Fitting a nanobody to a Pseudomonas antirestriction protein

The surface this nanobody covered was mostly helical, a patch of aromatic and aliphatic side chains bordered by acidic ones. It belonged to an antirestriction protein from Pseudomonas, and the nanobody reached it with all three of its binding loops, CDR1, CDR2 and CDR3. Every structure and outcome here was computed, and none was tested by experiment.

The target sequence: MSCVFRSFGRYSVTIEQYAQNVMRESCAAYSGGLWDYYELSNAGFYMVPTGADTYQVSRSNYFEGELSAEAVGIMVTLAAIMTAWGRYEIDLMGLRYESLIDYAREHAEWPLIRAALD

The starting nanobody: QVQLVESGGGLVQPGGSLRLSCAASGFTFRYSVMNWYRQVPGQGLEWVTSIGIFGRTNYADSVKGRFTVSRDNPKSTVSLQMNSLKPEDTGVYYCMAQPKIRPDDKHWGQGTQVTVSS

Computed backbone of the complex, before any changes:
Amino acid sequence: MSCVFRSFGRYSVTIEQYAQNVMRESCAAYSGGLWDYYELSNAGFYMVPTGADTYQVSRSNYFEGELSAEAVGIMVTLAAIMTAWGRYEIDLMGLRYESLIDYAREHAEWPLIRAALD
Amino acid sequence: QVQLVESGGGLVQPGGSLRLSCAASGFTFRYSVMNWYRQVPGQGLEWVTSIGIFGRTNYADSVKGRFTVSRDNPKSTVSLQMNSLKPEDTGVYYCMAQPKIRPDDKHWGQGTQVTVSS
Repeated sequence: MSCVFRSFGRYSVTIEQYAQNVMRESCAAYSGGLWDYYELSNAGFYMVPTGADTYQVSRSNYFEGELSAEAVGIMVTLAAIMTAWGRYEIDLMGLRYESLIDYAREHAEWPLIRAALD
Repeated sequence: QVQLVESGGGLVQPGGSLRLSCAASGFTFRYSVMNWYRQVPGQGLEWVTSIGIFGRTNYADSVKGRFTVSRDNPKSTVSLQMNSLKPEDTGVYYCMAQPKIRPDDKHWGQGTQVTVSS
């Protein structure tokens, strides 16, 4: 059973697609490729693009900045979960969002991740 | 069910201060971008300020440096501190919420009158 399926069940493909869409919208240099998946001890989940060590991010809220692959992965996964939460309105999305937020707040790049999402 | 109630408006002399408050209920306040708009006599609605879900603030040029927006998520309130008020600030001030969950569902208050006059 895949990591993303354990976290999202039937919504797994949707979460993956939403995260990749946010990545395409946020990073002009992103051209697809493989992603690494991470499960957290607090039941959180995020996915990380493997094509570069860092990415230049531009968001519709006027954020501009360079983020590591891990930080951009956390950012796009949070955005994907929020979009799915808004569309499906199921408790699972809220639980995954809060678990990943708790992890993200401890990340060295949290100020950039927060600014990109705000 | 959804409710936004503005308060704190009134009559004030030029150079004076007012603090507006907006009490919210019936929606996911902490995951909503909160906004202040104003209706100036003889003009359309004018955006005044926004505060994001993580506290990032933005202001219209006409109010920058004089107005301060803040939010209190536990109390589900957004506040607008207005200093150095000018006659041009006269209008009806509206609180508007844009939720991240169901993002097409904007919510508007009924407004509070601010009058800046000698």

Residues are numbered sequentially along each chain, without an antibody numbering scheme. At the start, the binder's Tyr31 in CDR1 lay against the target's Met82, Trp85 and Tyr97. CDR2 gathered around Asp118, the last residue of the target chain, while CDR3 reached from the target's Met82 to Glu89. Each variant was built from the reference, the best design so far, and compared with it. All mutations were in the binder.

Under Phe54Glu, predicted affinity for the target went down. Phe54 had nestled among the target's Ile101, Trp110, Arg114, Leu117 and Asp118, with a backbone hydrogen bond to Asp118. The variant could not be placed reliably, but a carboxylate was probably a poor substitute for a ring in this largely greasy site.

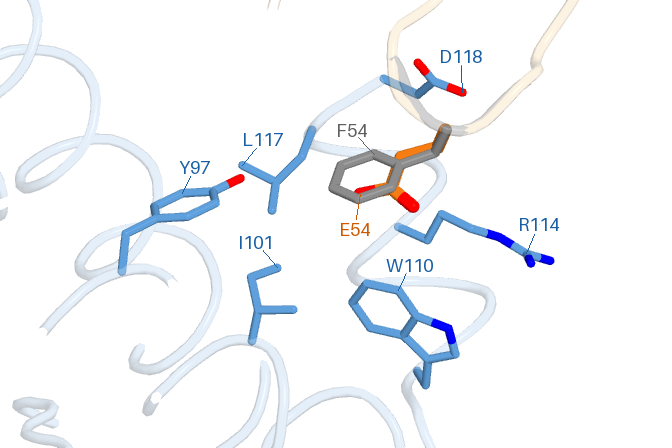
Phe54Glu laid onto the earlier pose near the target's Ile101, Trp110 and Leu117, with the old side chain gray, the new one orange and target residues blue. Throughout, dashed lines are the polar contacts of just the one model drawn; only those that persist from model to model count as bonds in the text.

Against the target, Arg102Gly made for a worse binder in the model. Arg102 had rested on the target's Glu89 and formed a salt bridge with it. Glycine has no side chain to do either, which may explain the loss, although its pose was uncertain.

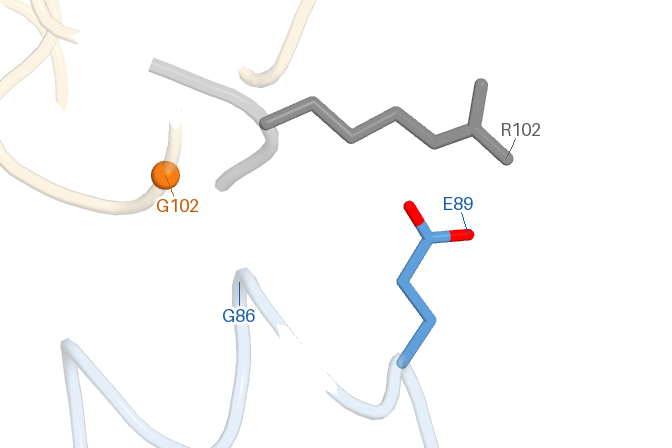
Arg102Gly with the target's Gly86 and Glu89.

From what the model said, combining Tyr31Met, Lys100His and Ile101Leu likely diminished binding. All three original residues had touched the target's Met82, and the binder's Tyr31 and Ile101 had also met Trp85. With no dependable pose and three simultaneous changes, no one mutation could be blamed.

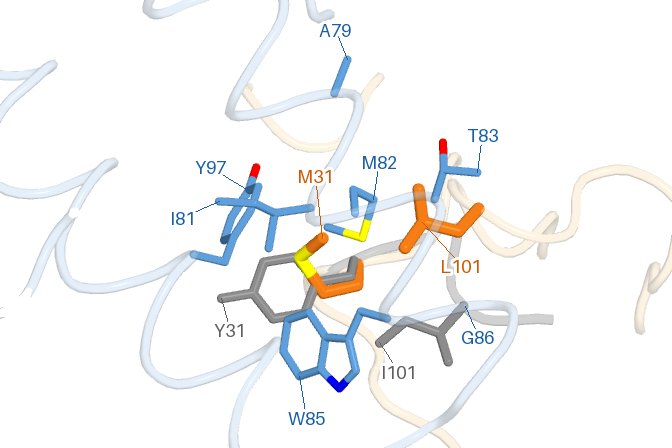
Ile101Leu and Tyr31Met laid onto the earlier pose near the target's Met82, Trp85 and Tyr97.

When Tyr31Val was modeled, the complex with the target was stabilized, and this variant became the reference. Valine kept contact with the target's Trp85 and Tyr97 but gave up Met82 and tyrosine's hydrogen bond to Glu98. The binder's Thr28 now reached Trp85, while its Lys100 left Met82. A compact nonpolar side chain may have let CDR1 settle more comfortably against the two aromatic rings.

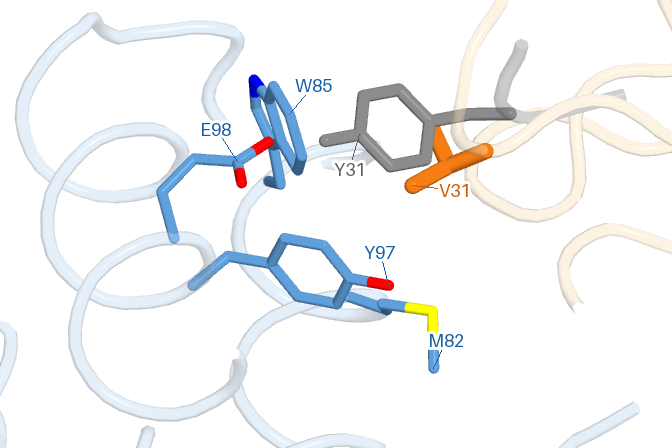
Tyr31Val with the target's Met82, Trp85, Tyr97 and Glu98.

Gly52His rendered the binder far less potent at binding the target, by prediction. Gly52 had only grazed the target's Asp118, so there was little direct contact to lose. No trustworthy pose emerged, but a ring here might have crowded the neighboring CDR2 backbone that held Asp118.

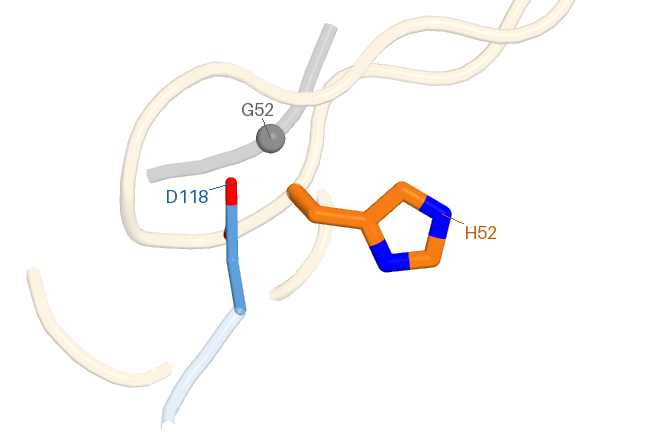
Gly52His with the target's Asp118.

Under Phe54Tyr, computed affinity fell sharply. The mutation added just one hydroxyl to the ring seated among the target's Ile101, Trp110 and Leu117. The variant's placement was unreliable, but the site may have had neither room nor a hydrogen-bonding partner for that group.

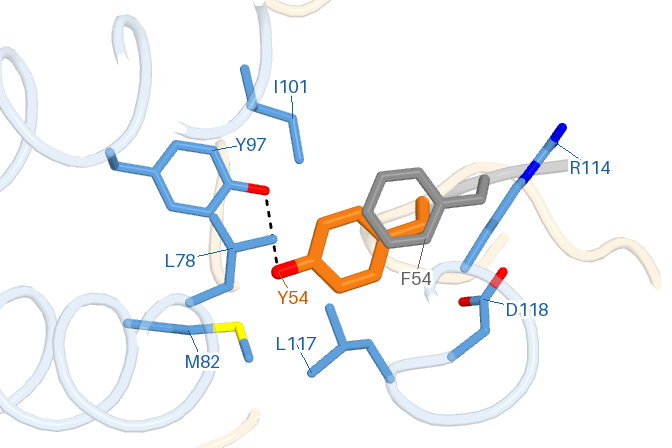
Phe54Tyr with target residues including Ile101, Arg114, Leu117 and Asp118.

Together, Ile53Lys, Arg56Asn and Lys100Asn made for a much worse predicted binder. In the reference, Ile53 and Arg56 hydrogen-bonded through their backbones to the target's Asp118, and Lys100 bonded to the backbone of its Leu117. The variant found no convincing pose, and the three effects could not be separated.

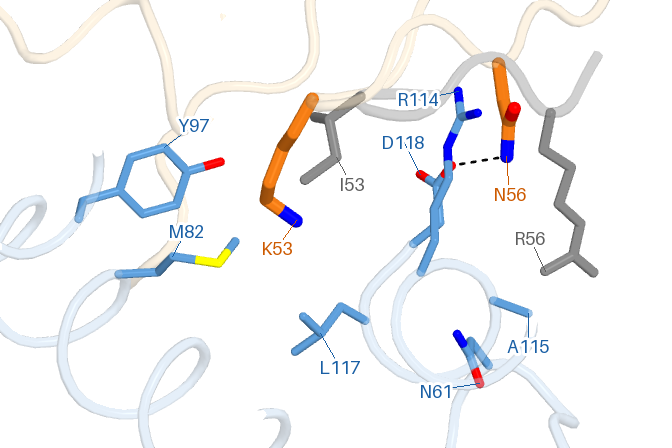
Ile53Lys and Arg56Asn with target residues including Met82, Tyr97 and Asp118.

According to the model, Ile53Arg alone likely diminished binding by a wide margin. Ile53 had bonded to the target's Asp118 through its backbone, which arginine could also do in principle, so that contact did not explain the result. The new pose was doubtful. Perhaps a long, charged side chain fitted poorly so close to the target's hydrophobic patch.

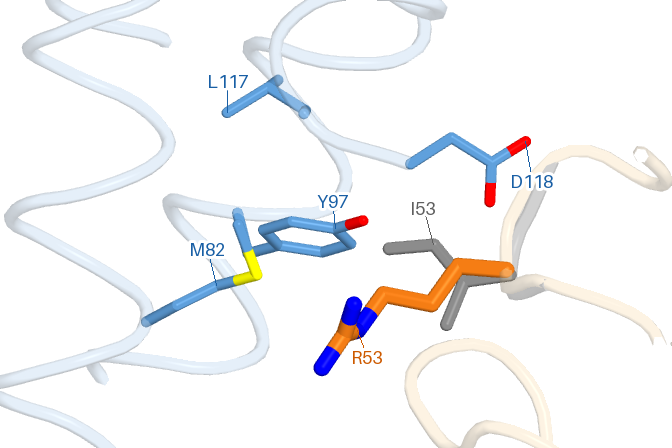
Ile53Arg laid onto the earlier pose near the target's Met82, Tyr97, Leu117 and Asp118.

When Thr28Met was modeled, the complex was destabilized. Threonine and methionine both leaned on the target's Trp85, so the contacts offered no explanation. The longer side chain found no additional partner.

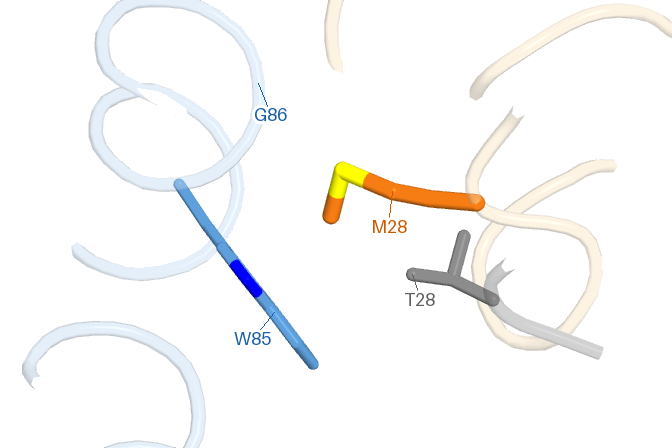
Thr28Met with the target's Trp85 and Gly86.

Pro99Gly was predicted to render the binder far less potent. Pro99 had no lasting contact with the target, and the variant had no well-defined pose. Any effect was presumably indirect, with glycine perhaps loosening the CDR3 backbone just ahead of the residues that did touch the target.

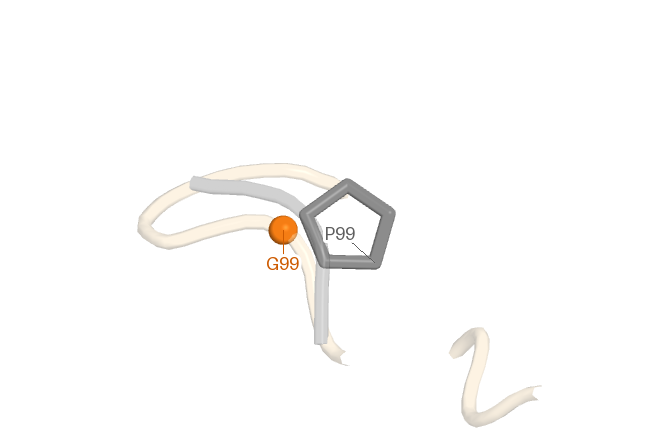
Pro99Gly laid onto the earlier pose, with no target residue close enough to draw.

Under Arg56Gly, Ile101Leu and Arg102Lys together, predicted affinity went up, and all three were carried into the new reference. Gly56 preserved the backbone hydrogen bond to the target's Asp118, which needed no side chain. The binder's Leu101 stayed on Met82 and Trp85 but lost isoleucine's contact with Gly86. Lys102 kept the salt bridge to Glu89 and also lay against Gly86 and Glu89. The main interactions thus survived, though the gain could not be assigned to any single mutation.

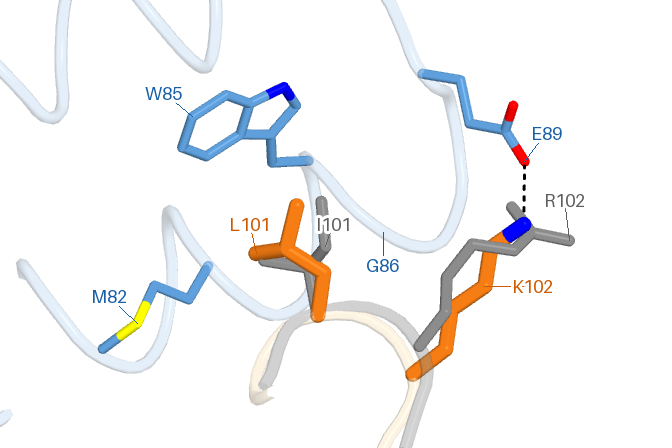
Ile101Leu and Arg102Lys with the target's Met82, Trp85, Gly86 and Glu89.

Against the target, Lys100His made for a far worse binder in the prediction. Lys100 had been hydrogen-bonding to the backbone of the target's Leu117 and Asp118. Histidine is shorter and usually neutral, so it probably could not replace an amine on a long, flexible arm, though the pose was too uncertain to confirm this.

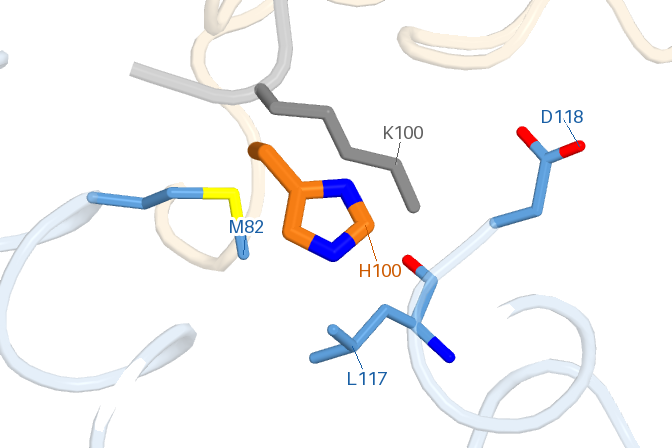
Lys100His with the target's Met82, Leu117 and Asp118.

From what the model said, Phe54Met likely weakened binding. Methionine retained the target's Ile101, Arg114, Leu117 and Asp118 and added a backbone hydrogen bond to Arg114, but it lost Trp110. Elsewhere, the binder's Ile53 picked up Met82 and its Leu101 picked up Gly86, while its Lys100 lost the bond to Leu117. A flexible hydrophobic chain seemed to fill the site less completely than phenylalanine's flat ring.

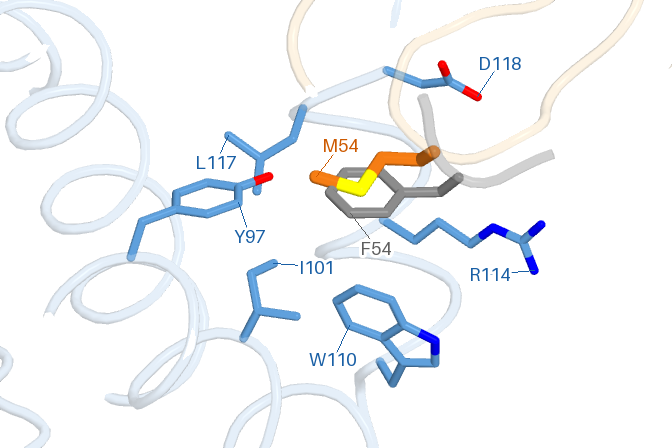
Phe54Met with target residues including Ile101, Trp110, Arg114 and Leu117.

When Gly52Asn was modeled, the complex was strongly destabilized. As with histidine, a glycine that just brushed the target's Asp118 gave way to a larger residue, and no reliable pose remained. The two results suggested that this position needed either glycine's small size or its unusual backbone freedom.

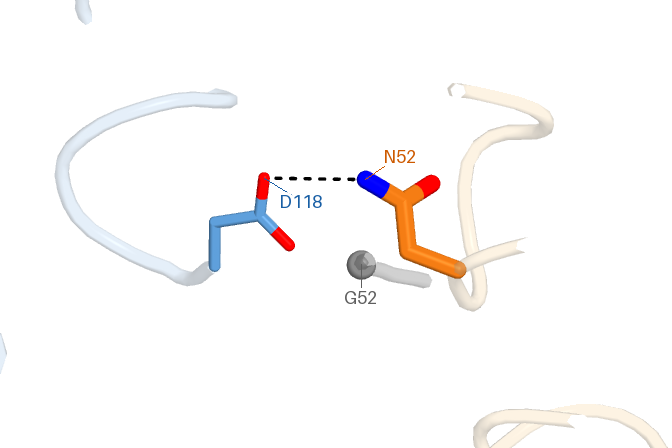
Gly52Asn with the target's Asp118.

Leu101Trp rendered the binder less potent in the model. Leucine had sat on the target's Met82 and Trp85, whereas tryptophan lay against Thr83 and Gly86. The binder's Arg30 gained Trp85, and its Val31 and Ile53 gained Met82, but Gly56 lost its bond to Asp118 and Lys102 its salt bridge to Glu89. The bulky ring appeared to shift the binder, buying new packing at the cost of two polar anchors.

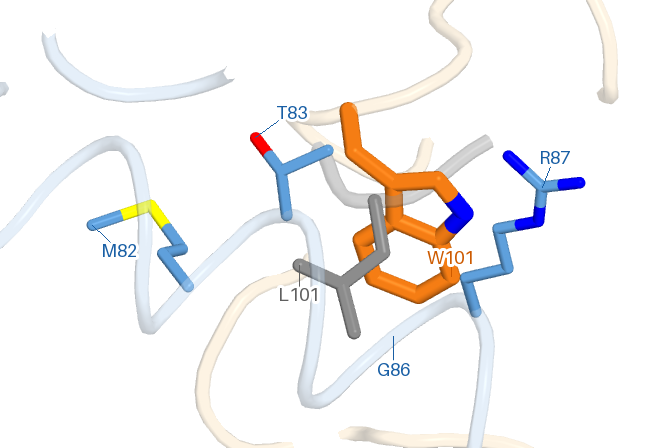
Leu101Trp, with the old binder laid onto the new pose, near the target's Met82, Thr83, Gly86 and Arg87.

Under Pro99Ser, computed affinity went up, and serine was kept in the reference. Neither residue touched the target steadily, but the neighboring Lys100 regained contact with the target's Met82. Given the earlier glycine result, serine may have relaxed proline's constraint on CDR3 without leaving the loop too mobile.

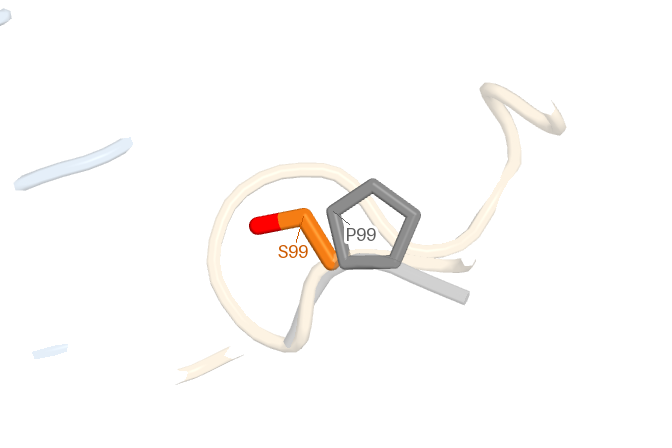
Pro99Ser, with no target residue close enough to draw.

The combination of Phe54Trp, Gly55Gln and Gly56Ala made for a far worse predicted binder. Trp54 kept most of phenylalanine's neighbors but lost the target's Leu117 and the backbone hydrogen bonds to Arg114 and Asp118. Gln55 lost glycine's faint contact with Asp118, and Ala56 merely skimmed that residue where Gly56 had hydrogen-bonded to it. The binder's Lys102 gained packing against Glu89. The added bulk may have pried CDR2 away from the end of the target chain, though the mutations' separate shares were unknown.

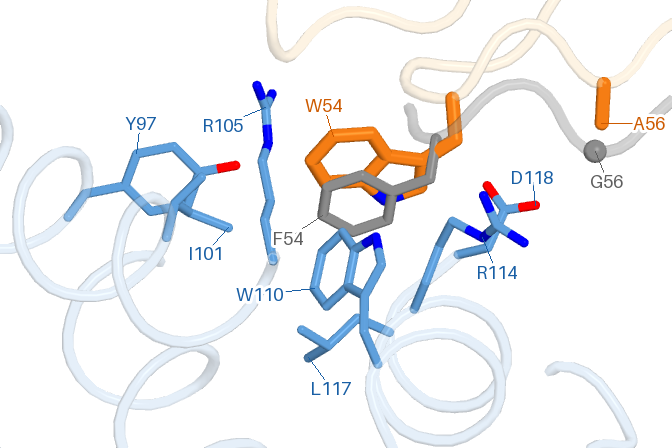
Phe54Trp and Gly56Ala with target residues including Trp110, Arg114, Leu117 and Asp118.

According to the model, Val31Asp likely diminished binding. Valine had rested on the target's Tyr97, while aspartate held no consistent contact. The binder's Lys100 also left Met82, although its Lys102 gained packing on Glu89. A negative charge was probably ill suited to an aromatic surface with the target's Glu98 nearby.

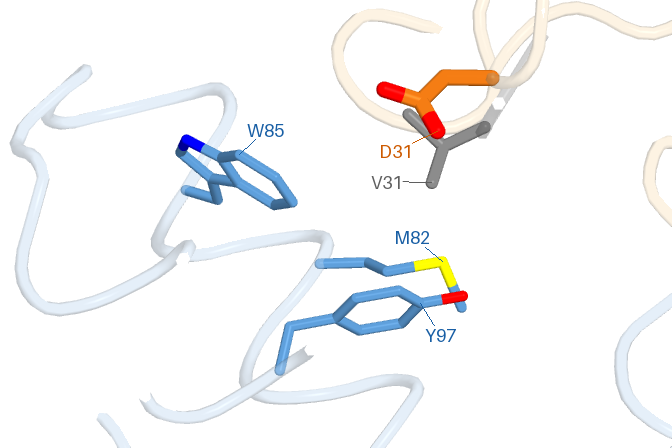
Val31Asp with the target's Met82, Trp85 and Tyr97.

The best design overall was the reference established by Pro99Ser, which also carried Tyr31Val, Arg56Gly, Ile101Leu and Arg102Lys. It was predicted to bind far better than the starting nanobody, although confidence in its modeled interface was only moderate.

The final sequence: QVQLVESGGGLVQPGGSLRLSCAASGFTFRVSVMNWYRQVPGQGLEWVTSIGIFGGTNYADSVKGRFTVSRDNPKSTVSLQMNSLKPEDTGVYYCMAQSKLKPDDKHWGQGTQVTVSS

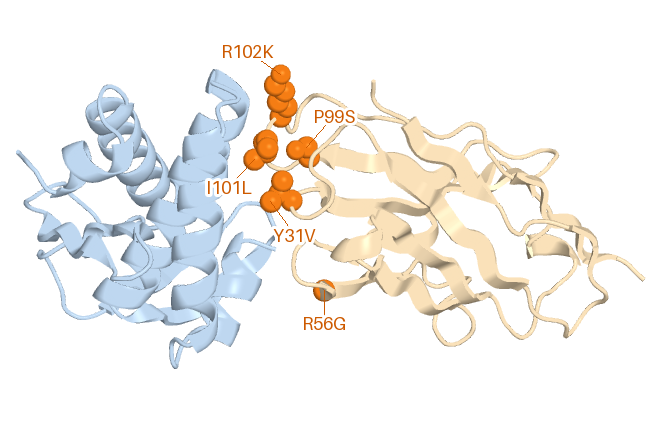
The whole final complex, with the target pale blue, the binder pale orange and the side chains that differ from the start as orange spheres.

In CDR2, the predictions favored phenylalanine at binder position 54, seated among the target's Ile101, Trp110, Arg114 and Leu117. Backbone groups at binder positions 53, 54 and 56 held the target's Asp118. The favored loop had glycine at 52 and isoleucine at 53, and needed no side chain at 56.

In CDR3, they favored serine at 99, lysine at 100 to reach the backbone at the target's chain end, a medium aliphatic residue at 101 for the target's Met82 and Trp85, and a positive charge at 102 for its Glu89. In CDR1, they favored a small nonpolar residue at 31 against the target's Tyr97 and threonine at 28 against its Trp85, while the binder's Arg30 formed a salt bridge with Glu98 in the final model.

The predictions argued against adding a side chain at binder position 52, placing charge at 31, 53 or 54, or replacing Phe54 even with a close relative. They also disfavored glycine at 99 or 102, histidine at 100, and extra bulk at 28 or 101. Across these models, the target rewarded snug hydrophobic packing that left the binder's polar anchors in place.